The target was the glycine betaine monooxygenase reductase subunit (bmoB) from Chromohalobacter israelensis.

Target sequence: MTQNFFNPVTTQTWTNGRHNVRCVKVIQETWDVRTFCFMADQPVLFFFKPGQFVTLELEIDGEAVMRSYTISSSPSVPYSFSITVKRLPDGRVSNWLHENLQVGSELVVHGPVGDFNVIDYPADKVLMLSGGVGVTPLMSMTRWFFDTNANVDLQFVHSARTPRDIIFHRELEHIFSRIPDFRLHIVCERGDESGEPWAGFRGYLAQAMLELMVPDYLEREIFCCGPTPYMKAVKQVLKSNGFDMSHYHEESFGATPADVRADVEELAEQAEAEMEAVDTADMLQVEFSNSGKSIRIMPEETVHAAAAKLGLHIPKACGMGICGTCKVKKLAGEVTMEHNGGITEEDEADGYILSCCSTPKSHVAIEF

Starting nanobody, numbered sequentially along the chain: EVQLVESGGRLVRTGGSLRLSCAASGFTFDYYAMGWFRQAPGKEREVVADISSEGGYTWHADFVKGRFTISRDNAKNTVYLQMNSLKPEDTAVYYCAREDTEYFGEYDHWGQGTQVTVSS

Here is the predicted structure of the unmutated complex.
């Protein structure tokens, strides 16, 4: 039996384009941040410029969705690549990825692309400034510098809300403890509110704090990524102090290349055309009376899925009709409910259903 | 449903002061950066100020710097714009907006706006 080994001499490098990949590892980085690692089914070398991103091609609730994520891994280990995703309470894509993307999941990505990278802007002295999940492109750059023994003087200033929100904390401490010319500074906005003591810098990154941490910051090539107000505040400090902004680089995650955007628009148009061609006579309306929203779904779809498509958040735990967490009151119509003891006869008599295992038999109205 | 409701817009004299409020509901307010925008008749909408989710990072456009101050009260789910030394050029409809937390730099929800008129 012949084994298929990755041959680094003959294996092709990926190029900017459309790629089929499979999730091979999921890492919980913090309580709300996960790293998803991907490989191709056929051997591929995932080289890229540290700081570049990919764009995920997803289908969420029947809709084509495109979202860009920084490649957080280093190209020094090109046999896979990773993205790092912060889950936001109301975030559509980030919640979907956390809930649905697991080892074995397949998806399409576009890339690698992006002008925010350390290869195109070489320098002997670098300052990295990150806020929150903006750490991800800078982590790729840091891993690259570390793995390649780069001859660079690196200062890294990371801002987080609380100590438990520091993404990659243990790895950053490890890397920065091993190299004399590497220095790490972490600023937490609320040092004690996470329940962990914090002896480091507290508050918000300001000029005085930056001067204490990195006295020569005006002499450095600067790479910055974070929420818009964070990046604008950084630029204000730099400009106010006469920094030559040709040495300042930042990343906004909202930019999708025009060719990728055109492909997404075509796919979305094709999906809508296919849905218009579907005879809606078999669809049933589900109304959510408290929100005033409604949707037509196929009889095989659950009431919970209908709510999710409208952005309504019915609690769900087990999803199998056991725990009762998804219980809602039905005001009108009929459903088929396949439960496993998660609802009582008294609740059913009072008009309650388990939304996660209830499918419509007619048009229905839900008190939600 | 995400809702942003601006209030406080009215007629004021040149040199006067005004405080706008934006009440937010339907989302976890302290996870989102917020912005104030304005649009004068016949002009494009422009950013006036923005503020980070915890309120520690603020930015103000040069044309309002020193005169306007953005702030927020996360306990009240409200973002504010304190406007001092008002000029006739500040006459516009002012909008509150929420930054898209999936990707920086885009605003995904907007209020209906509140009219500010500065008389000479």
């Amino acid at each position: 039996m012949t084994q298929n080994f990755f041959n680094p001499v003959t294996t092709q490098t990926w190029t900017n384009g459309r790629h089929n990949v499979r999730c091979v590892k999921v890492i919980q980085e913090t309580w709300d941040v996960r790293t998803f690692c991907f490989m191709a089914d056929q051997p591929v070398l995932f080289f890229f410029k540290p700081g570049q991103f990919v764009t995920l091609e997803l289908e969420i609730d029947g809709e084509a969705v495109m979202r860009s994520y920084t490649i957080s891994s280093s190209p020094s280990v090109p046999y896979s690549f990773s993205i790092t995703v912060k889950r936001l309470p109301d975030g559509r894509v980030s919640n979907w990825l956390h809930e649905n993307l697991q080892v074995g999941s397949e998806l399409v990505v576009h890339g690698p692309v992006g002008d925010f990278n350390v290869i195109d802007y070489p320098a002997d002295k670098v300052l990295m400034l990150s806020g929150g999940v903006g750490v991800t492109p800078l982590m790729s750059m840091t891993r690259w510098f570390f793995d390649t023994n780069a001859n660079v003087d690196l200062q890294f200033v990371h801002s987080a809300r609380t100590p438990r929100d520091i993404i990659f904390h243990r790895e950053l401490e490890h890397i920065f403890s091993r190299i004399p010319d590497f220095r790490l500074h972490i600023v937490c906005e609320r040092g004690d509110e996470s329940g962990e003591p914090w002896a480091g810098f507290r508050g918000y990154l300001a000029q005085a704090m930056l001067e204490l941490m990195v006295p020569d910051y005006l002499e450095r090539e600067i790479f910055c990524c974070g929420p818009t107000p964070y990046m604008k505040a950084v630029k204000q400090v730099l400009k106010s102090n006469g920094f030559d902004m040709s040495h300042y680089h930042e990343e906004s995650f909202g930019a999708t290349p025009a060719d990728v955007r055109a492909d997404v628009e075509e796919l979305a148009e094709q999906a809508e055309a296919e849905m218009e061609a579907v005879d809606t006579a078999d669809m049933l309306q589900v109304e959510f009376s408290n929100s005033g929203k409604s949707i037509r779904i196929m009889p095989e779809e659950t009431v919970h899925a209908a709510a999710a498509k409208l952005g309504l958040h019915i609690p769900k735990a087990c999803g199998m009709g056991i725990c009762g967490t998804c219980k809602v009151k039905k005001l009108a119509g009929e459903v088929t409910m396949e439960h496993n003891g998660g609802i009582t006869e008294e609740d059913e008599a009072d008009g309650y259903i388990l939304s996660c295992c209830s499918t419509p038999k007619s048009h229905v109205a839900i008190e939600f | 449903e995400v809702q942003l409701v601006e209030s406080g817009g009215r007629l004021v004299r040149t040199g006067g002061s005004l405080r706008l409020s934006c009440a937010a509901s339907g989302f976890t307010f302290d996870y989102y950066a917020m912005g104030w925008f304005r649009q004068a008749p016949g002009k494009e909408r422009e950013v006036v100020a923005d503020i980070s989710s915890e309120g520690g990072y603020t930015w103000h456009a040069d044309f309002v710097k020193g005169r306007f101050t953005i702030s927020r009260d996360n306990a009240k789910n409200t973002v504010y714009l304190q406007m001092n030394s008002l000029k006739p050029e500040d006459t516009a409809v002012y909008y509150c907006a929420r930054e898209d937390t999936e990707y920086f730099g885009e605003y995904d929800h907007w209020g209906q706006g509140t009219q500010v008129t500065v008389s000479s």

All structures and binding effects here, however plausible, were computed rather than measured.

Round 1. W59->D, E102->W and G105->N on the binder: predicted binding far down vs. the starting baseline. W59 in CDR2 had rested against target K232, while in CDR3, E102 had hydrogen-bonded to target S94 and the G105 backbone to target T228. The variant could not be placed reliably, and no single swap could be blamed.

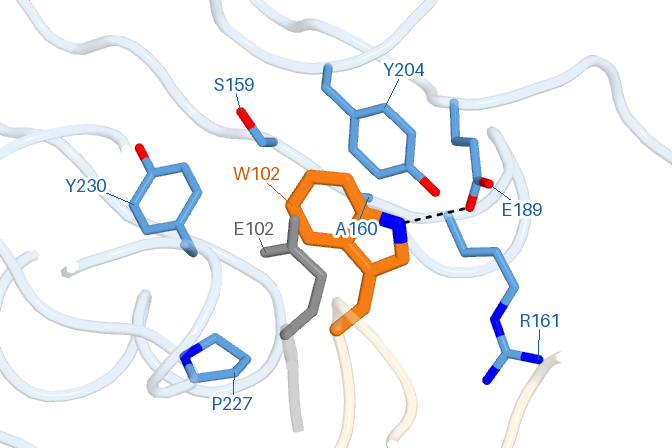
E102->W, with the old binder overlaid on the new pose near target R161, E189 and Y204 (old side chain gray, new orange, target blue). In every panel, a dashed line is a polar contact in that particular model; a bond that most other predictions lack is treated as absent in the text.

Round 2. With A33->S, S53->H and T101->S, the binder was predicted to hold the target far more firmly. Position 53 in CDR2, previously without a steady partner, now lay against target R161 and hydrogen-bonded to target E189. S33 in CDR1 stayed on target P229, and S101 settled against target L88, which threonine had only grazed. The credit could not be divided, and all three entered the baseline.

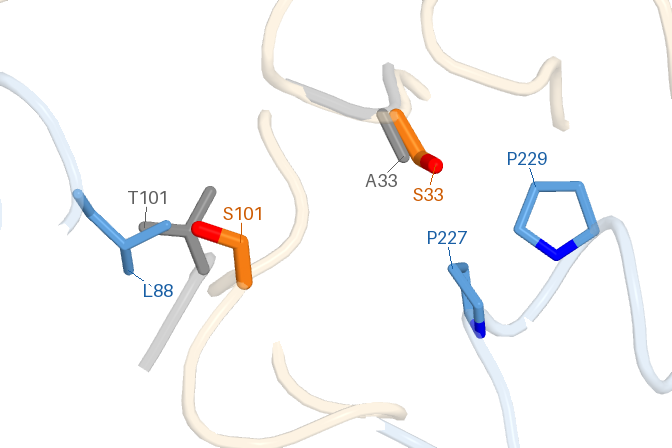
A33->S and T101->S with target L88, P227 and P229.

Round 3. If Y57->V and Y103->I were made, the prediction ran, the binder would bind far worse. Y57 had spanned target Y204, L205, P229, Y230 and A233, whereas valine reached only Y204 and P229. I103 kept target R67 but traded S68 and F253 for G254 and A255. Both tyrosines' hydrogen bonds to the target backbone vanished, suggesting that smaller aliphatic groups were poor substitutes at one or both sites.

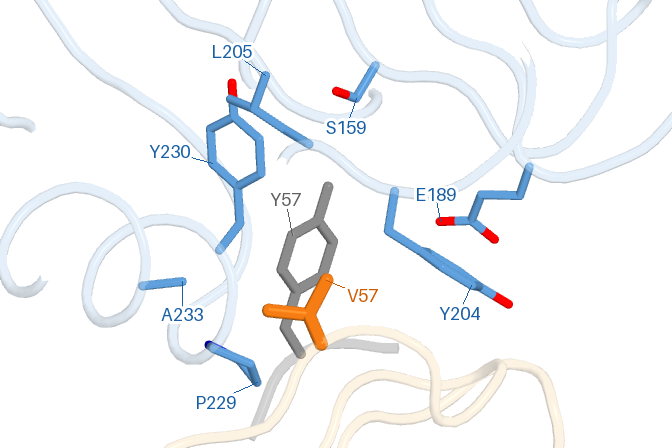
Y57->V among target Y204, L205, P229, Y230 and A233.

Round 4. Taken together, G35->S and H53->D appeared to favor binding in the model. D53 replaced histidine's contacts with a salt bridge to target R161, although it sat near the like charge of target E189. Binder position 35 had no steady target contact before or after. The salt bridge was a plausible but unisolated cause, and both swaps were kept.

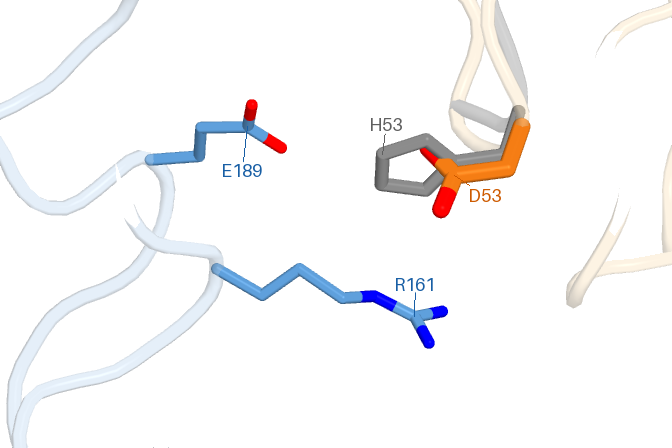
H53->D beside target R161 and E189.

Round 5. The predicted affinity of the D53->W, Y103->H, F104->Y variant seemed about the same as the baseline's. W53 exchanged the salt bridge for packing against target R161 and P227. H103 preserved tyrosine's contacts, and Y104 stayed on target G226 and P227 while trading C225 for V133. The baseline stood.

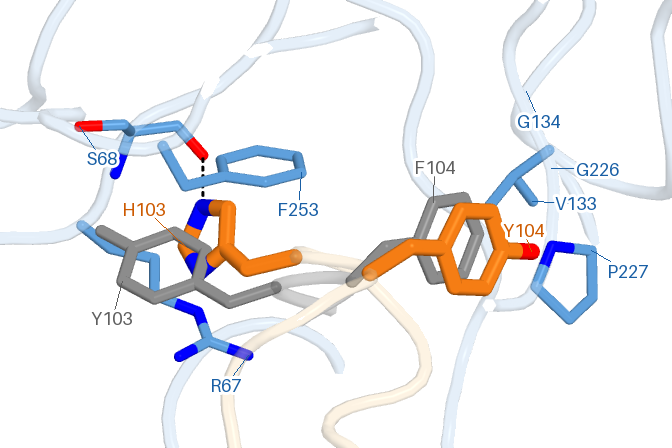
F104->Y and Y103->H with target R67, S68, V133, P227 and F253.

Round 6. Y31->W, D53->W and Y103->H on the binder: computed binding roughly flat vs. the baseline. The larger ring at binder position 31 kept target P89 and reached the target's own W31. W53 leaned on target R161 without the salt bridge, and H103 added a hydrogen bond to target R67. The new contacts brought no net gain, and nothing was kept.

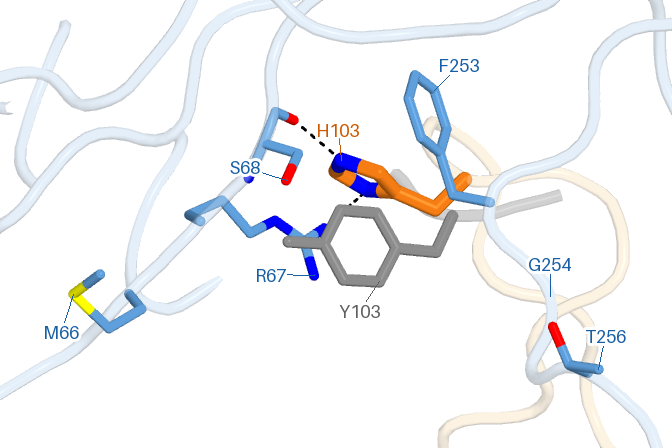
Y103->H near target R67, S68 and F253.

Round 7. With S35->G, D53->W and Y103->H, the modelled binder held the target about as firmly as the baseline did. The restored G35, like serine, had no steady target partner. W53 hydrogen-bonded to target E189 and touched P227, while H103 again bonded to target R67. The baseline was unchanged.

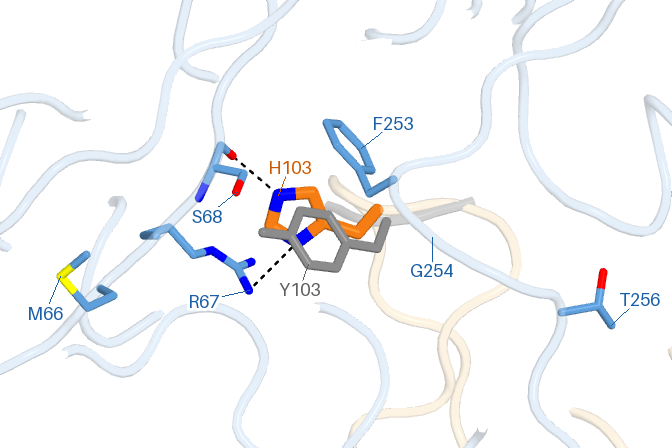
Y103->H with target M66, R67, S68 and F253.

Round 8. If S52->R, D53->W and Y103->H were made, the binder was expected to bind far worse. No reliable bound arrangement emerged. The latter two swaps had been tolerated repeatedly, which pointed to R52. The small S52 had sat against target P229, where a long, charged arginine probably could not fit.

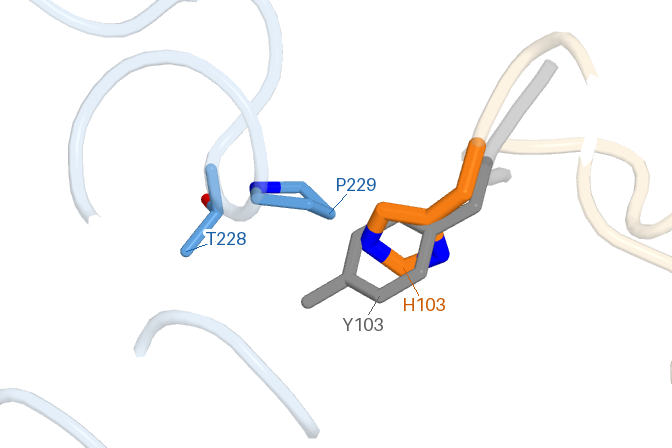
Y103->H, with the old binder overlaid on the new pose near target T228 and P229.

Round 9. Taken on their own, D53->W and Y103->H appeared to favor predicted binding slightly, and the pair joined the baseline. W53 gave up the salt bridge but covered target R161 and P227 and hydrogen-bonded to E189. H103 retained tyrosine's contacts with target R67, S68 and F253 and added a hydrogen bond to R67. By comparison, the extra swaps in rounds 5 to 7 seemed to have offered nothing, or cost a little.

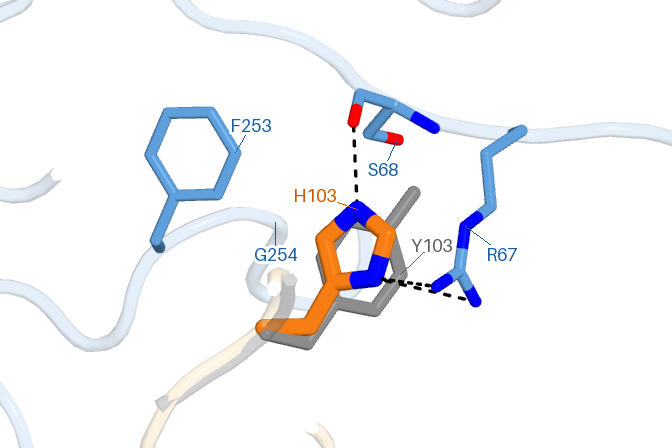
Y103->H, with the old binder overlaid on the new pose beside target R67, S68, F253 and G254.

Round 10. Seemingly, the H103->E variant's computed affinity was lower than the baseline's. Glutamate touched target R67 without forming a salt bridge and shifted toward target G254, A255 and T256. It lost histidine's hydrogen bonds to target R67 and S68 and its packing against F253. A ring apparently suited this site better than an opposite charge, so H103 stayed.

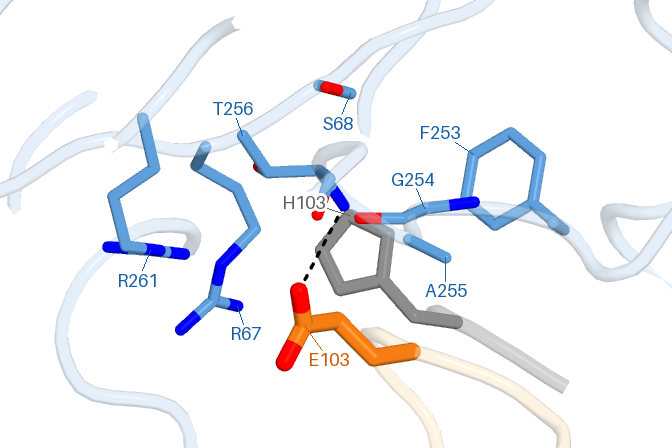
H103->E among target R67, S68, F253, A255 and T256.

Round 11. E54->D, G55->S and E102->Q on the binder: predicted binding up vs. the baseline. The shorter D54 kept the salt bridge to target R190 and gained packing and a hydrogen bond with target Y204, despite nearby E189. Q102 gave up a salt bridge to target R67 but bonded to the target backbone at T84 and K86, plausibly because an amide can donate hydrogen bonds. S55 had no steady target contact. All three were carried forward.

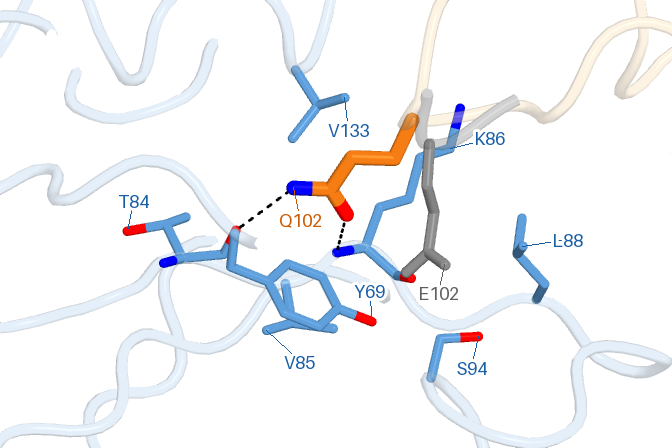
E102->Q with target Y69, T84, K86 and V133.

Round 12. With S55->T and Q102->E, the binder held the target less firmly in the model, and both were dropped. E102 exchanged the backbone hydrogen bonds for its earlier links to target R67 and Y69. T55 found no steady partner, but its neighbor D54 lost its packing against target Y204. Either swap could have been responsible.

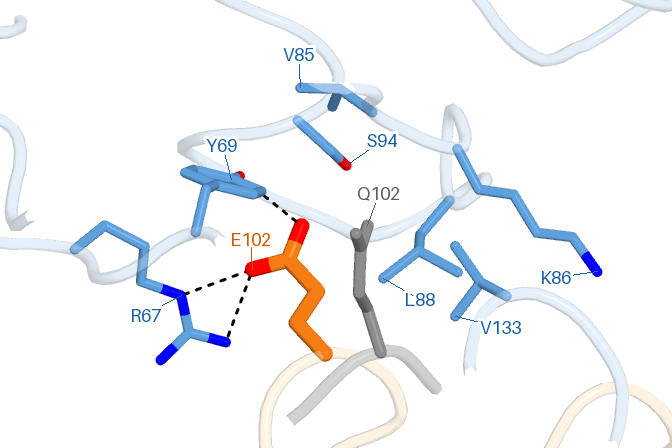
Q102->E near target R67, Y69, K86 and L88.

Round 13. If W53->Y and Q102->E were made, the binder was predicted to bind about equally well. Y53 reproduced tryptophan's contacts with target R161, E189 and R190, and E102 again paired with target R67. This shifted suspicion for round 12 toward T55, though no direct contact explained its cost. The baseline was retained.

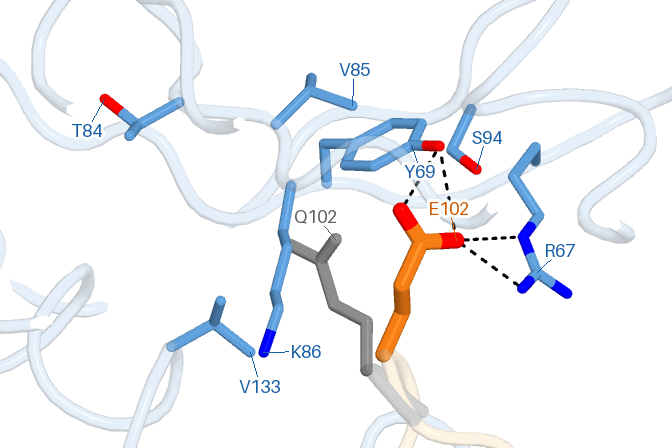
Q102->E with target R67, Y69, T84 and K86.

Round 14. Taken as a set, D100->Q, Q102->M and F104->L appeared to disfavor predicted binding strongly. Q100 lost the salt bridge to target R67. M102 lay along target Y69, V85, K86, L88 and S94 but lacked glutamine's hydrogen bonds. L104 left target V133, C225 and P227 for M231 and E251, and lost a backbone hydrogen bond with target F253. The new packing apparently could not repay these combined losses.

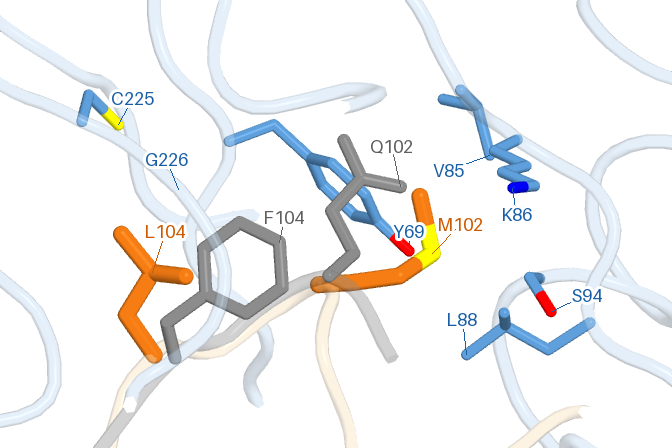
F104->L and Q102->M with target Y69, K86, L88, C225 and G226.

Round 15. The W53->Y variant's modelled affinity seemed about the same as the baseline's. Either ring lay against target R161 and R190 and hydrogen-bonded to E189, so the two looked interchangeable, and W53 stayed. This also implied that Q102->E had been nearly neutral in round 13.

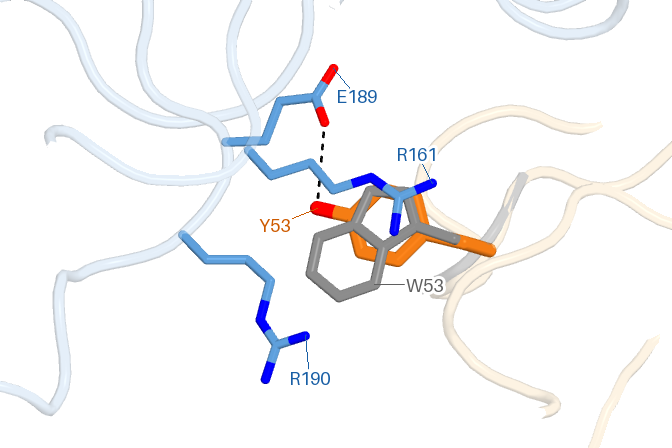
W53->Y beside target R161, E189 and R190.

The best design came from round 11 and was predicted to bind far better than the start. It carried A33->S, G35->S, S53->W, E54->D, G55->S, T101->S, E102->Q and Y103->H.

Final sequence: EVQLVESGGRLVRTGGSLRLSCAASGFTFDYYSMSWFRQAPGKEREVVADISWDSGYTWHADFVKGRFTISRDNAKNTVYLQMNSLKPEDTAVYYCAREDSQHFGEYDHWGQGTQVTVSS

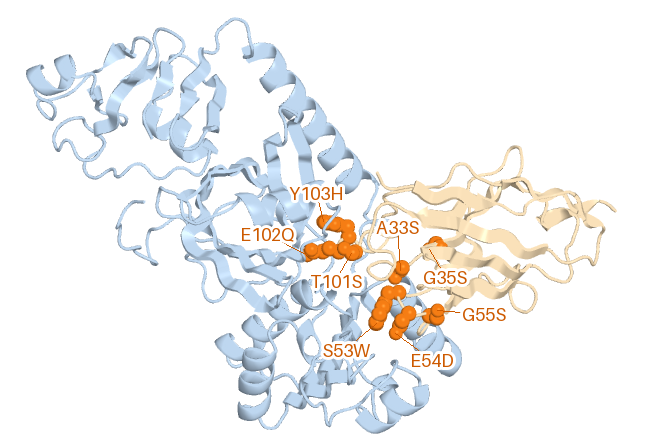
The whole final complex, with the target pale blue, the binder pale orange and side chains that differ from the start as orange spheres.

Overall, the predictions favored rings that both packed and hydrogen-bonded, supported by acids facing the target's arginines. In the binder's CDR2, that meant W or Y at 53 against target R161, E189 and R190, an acid at 54 for target R190, and Y57 across the target patch from Y204 to Y230. Small residues at binder positions 33 and 52 suited target P229. In CDR3, the favored design had D100 paired with target R67, Q102 (or, about equally, E) beside target Y69, H103 (with Y close behind) against target R67 and F253, and F104 over target C225 to P227.

The predictions argued against glutamate at binder position 103 and, by inference, arginine at 52 and threonine at 55. Aliphatic replacements for the rings at 57, 103 and 104 also fared poorly, as did the joint change at 59, 102 and 105, although those swaps were only tested in groups.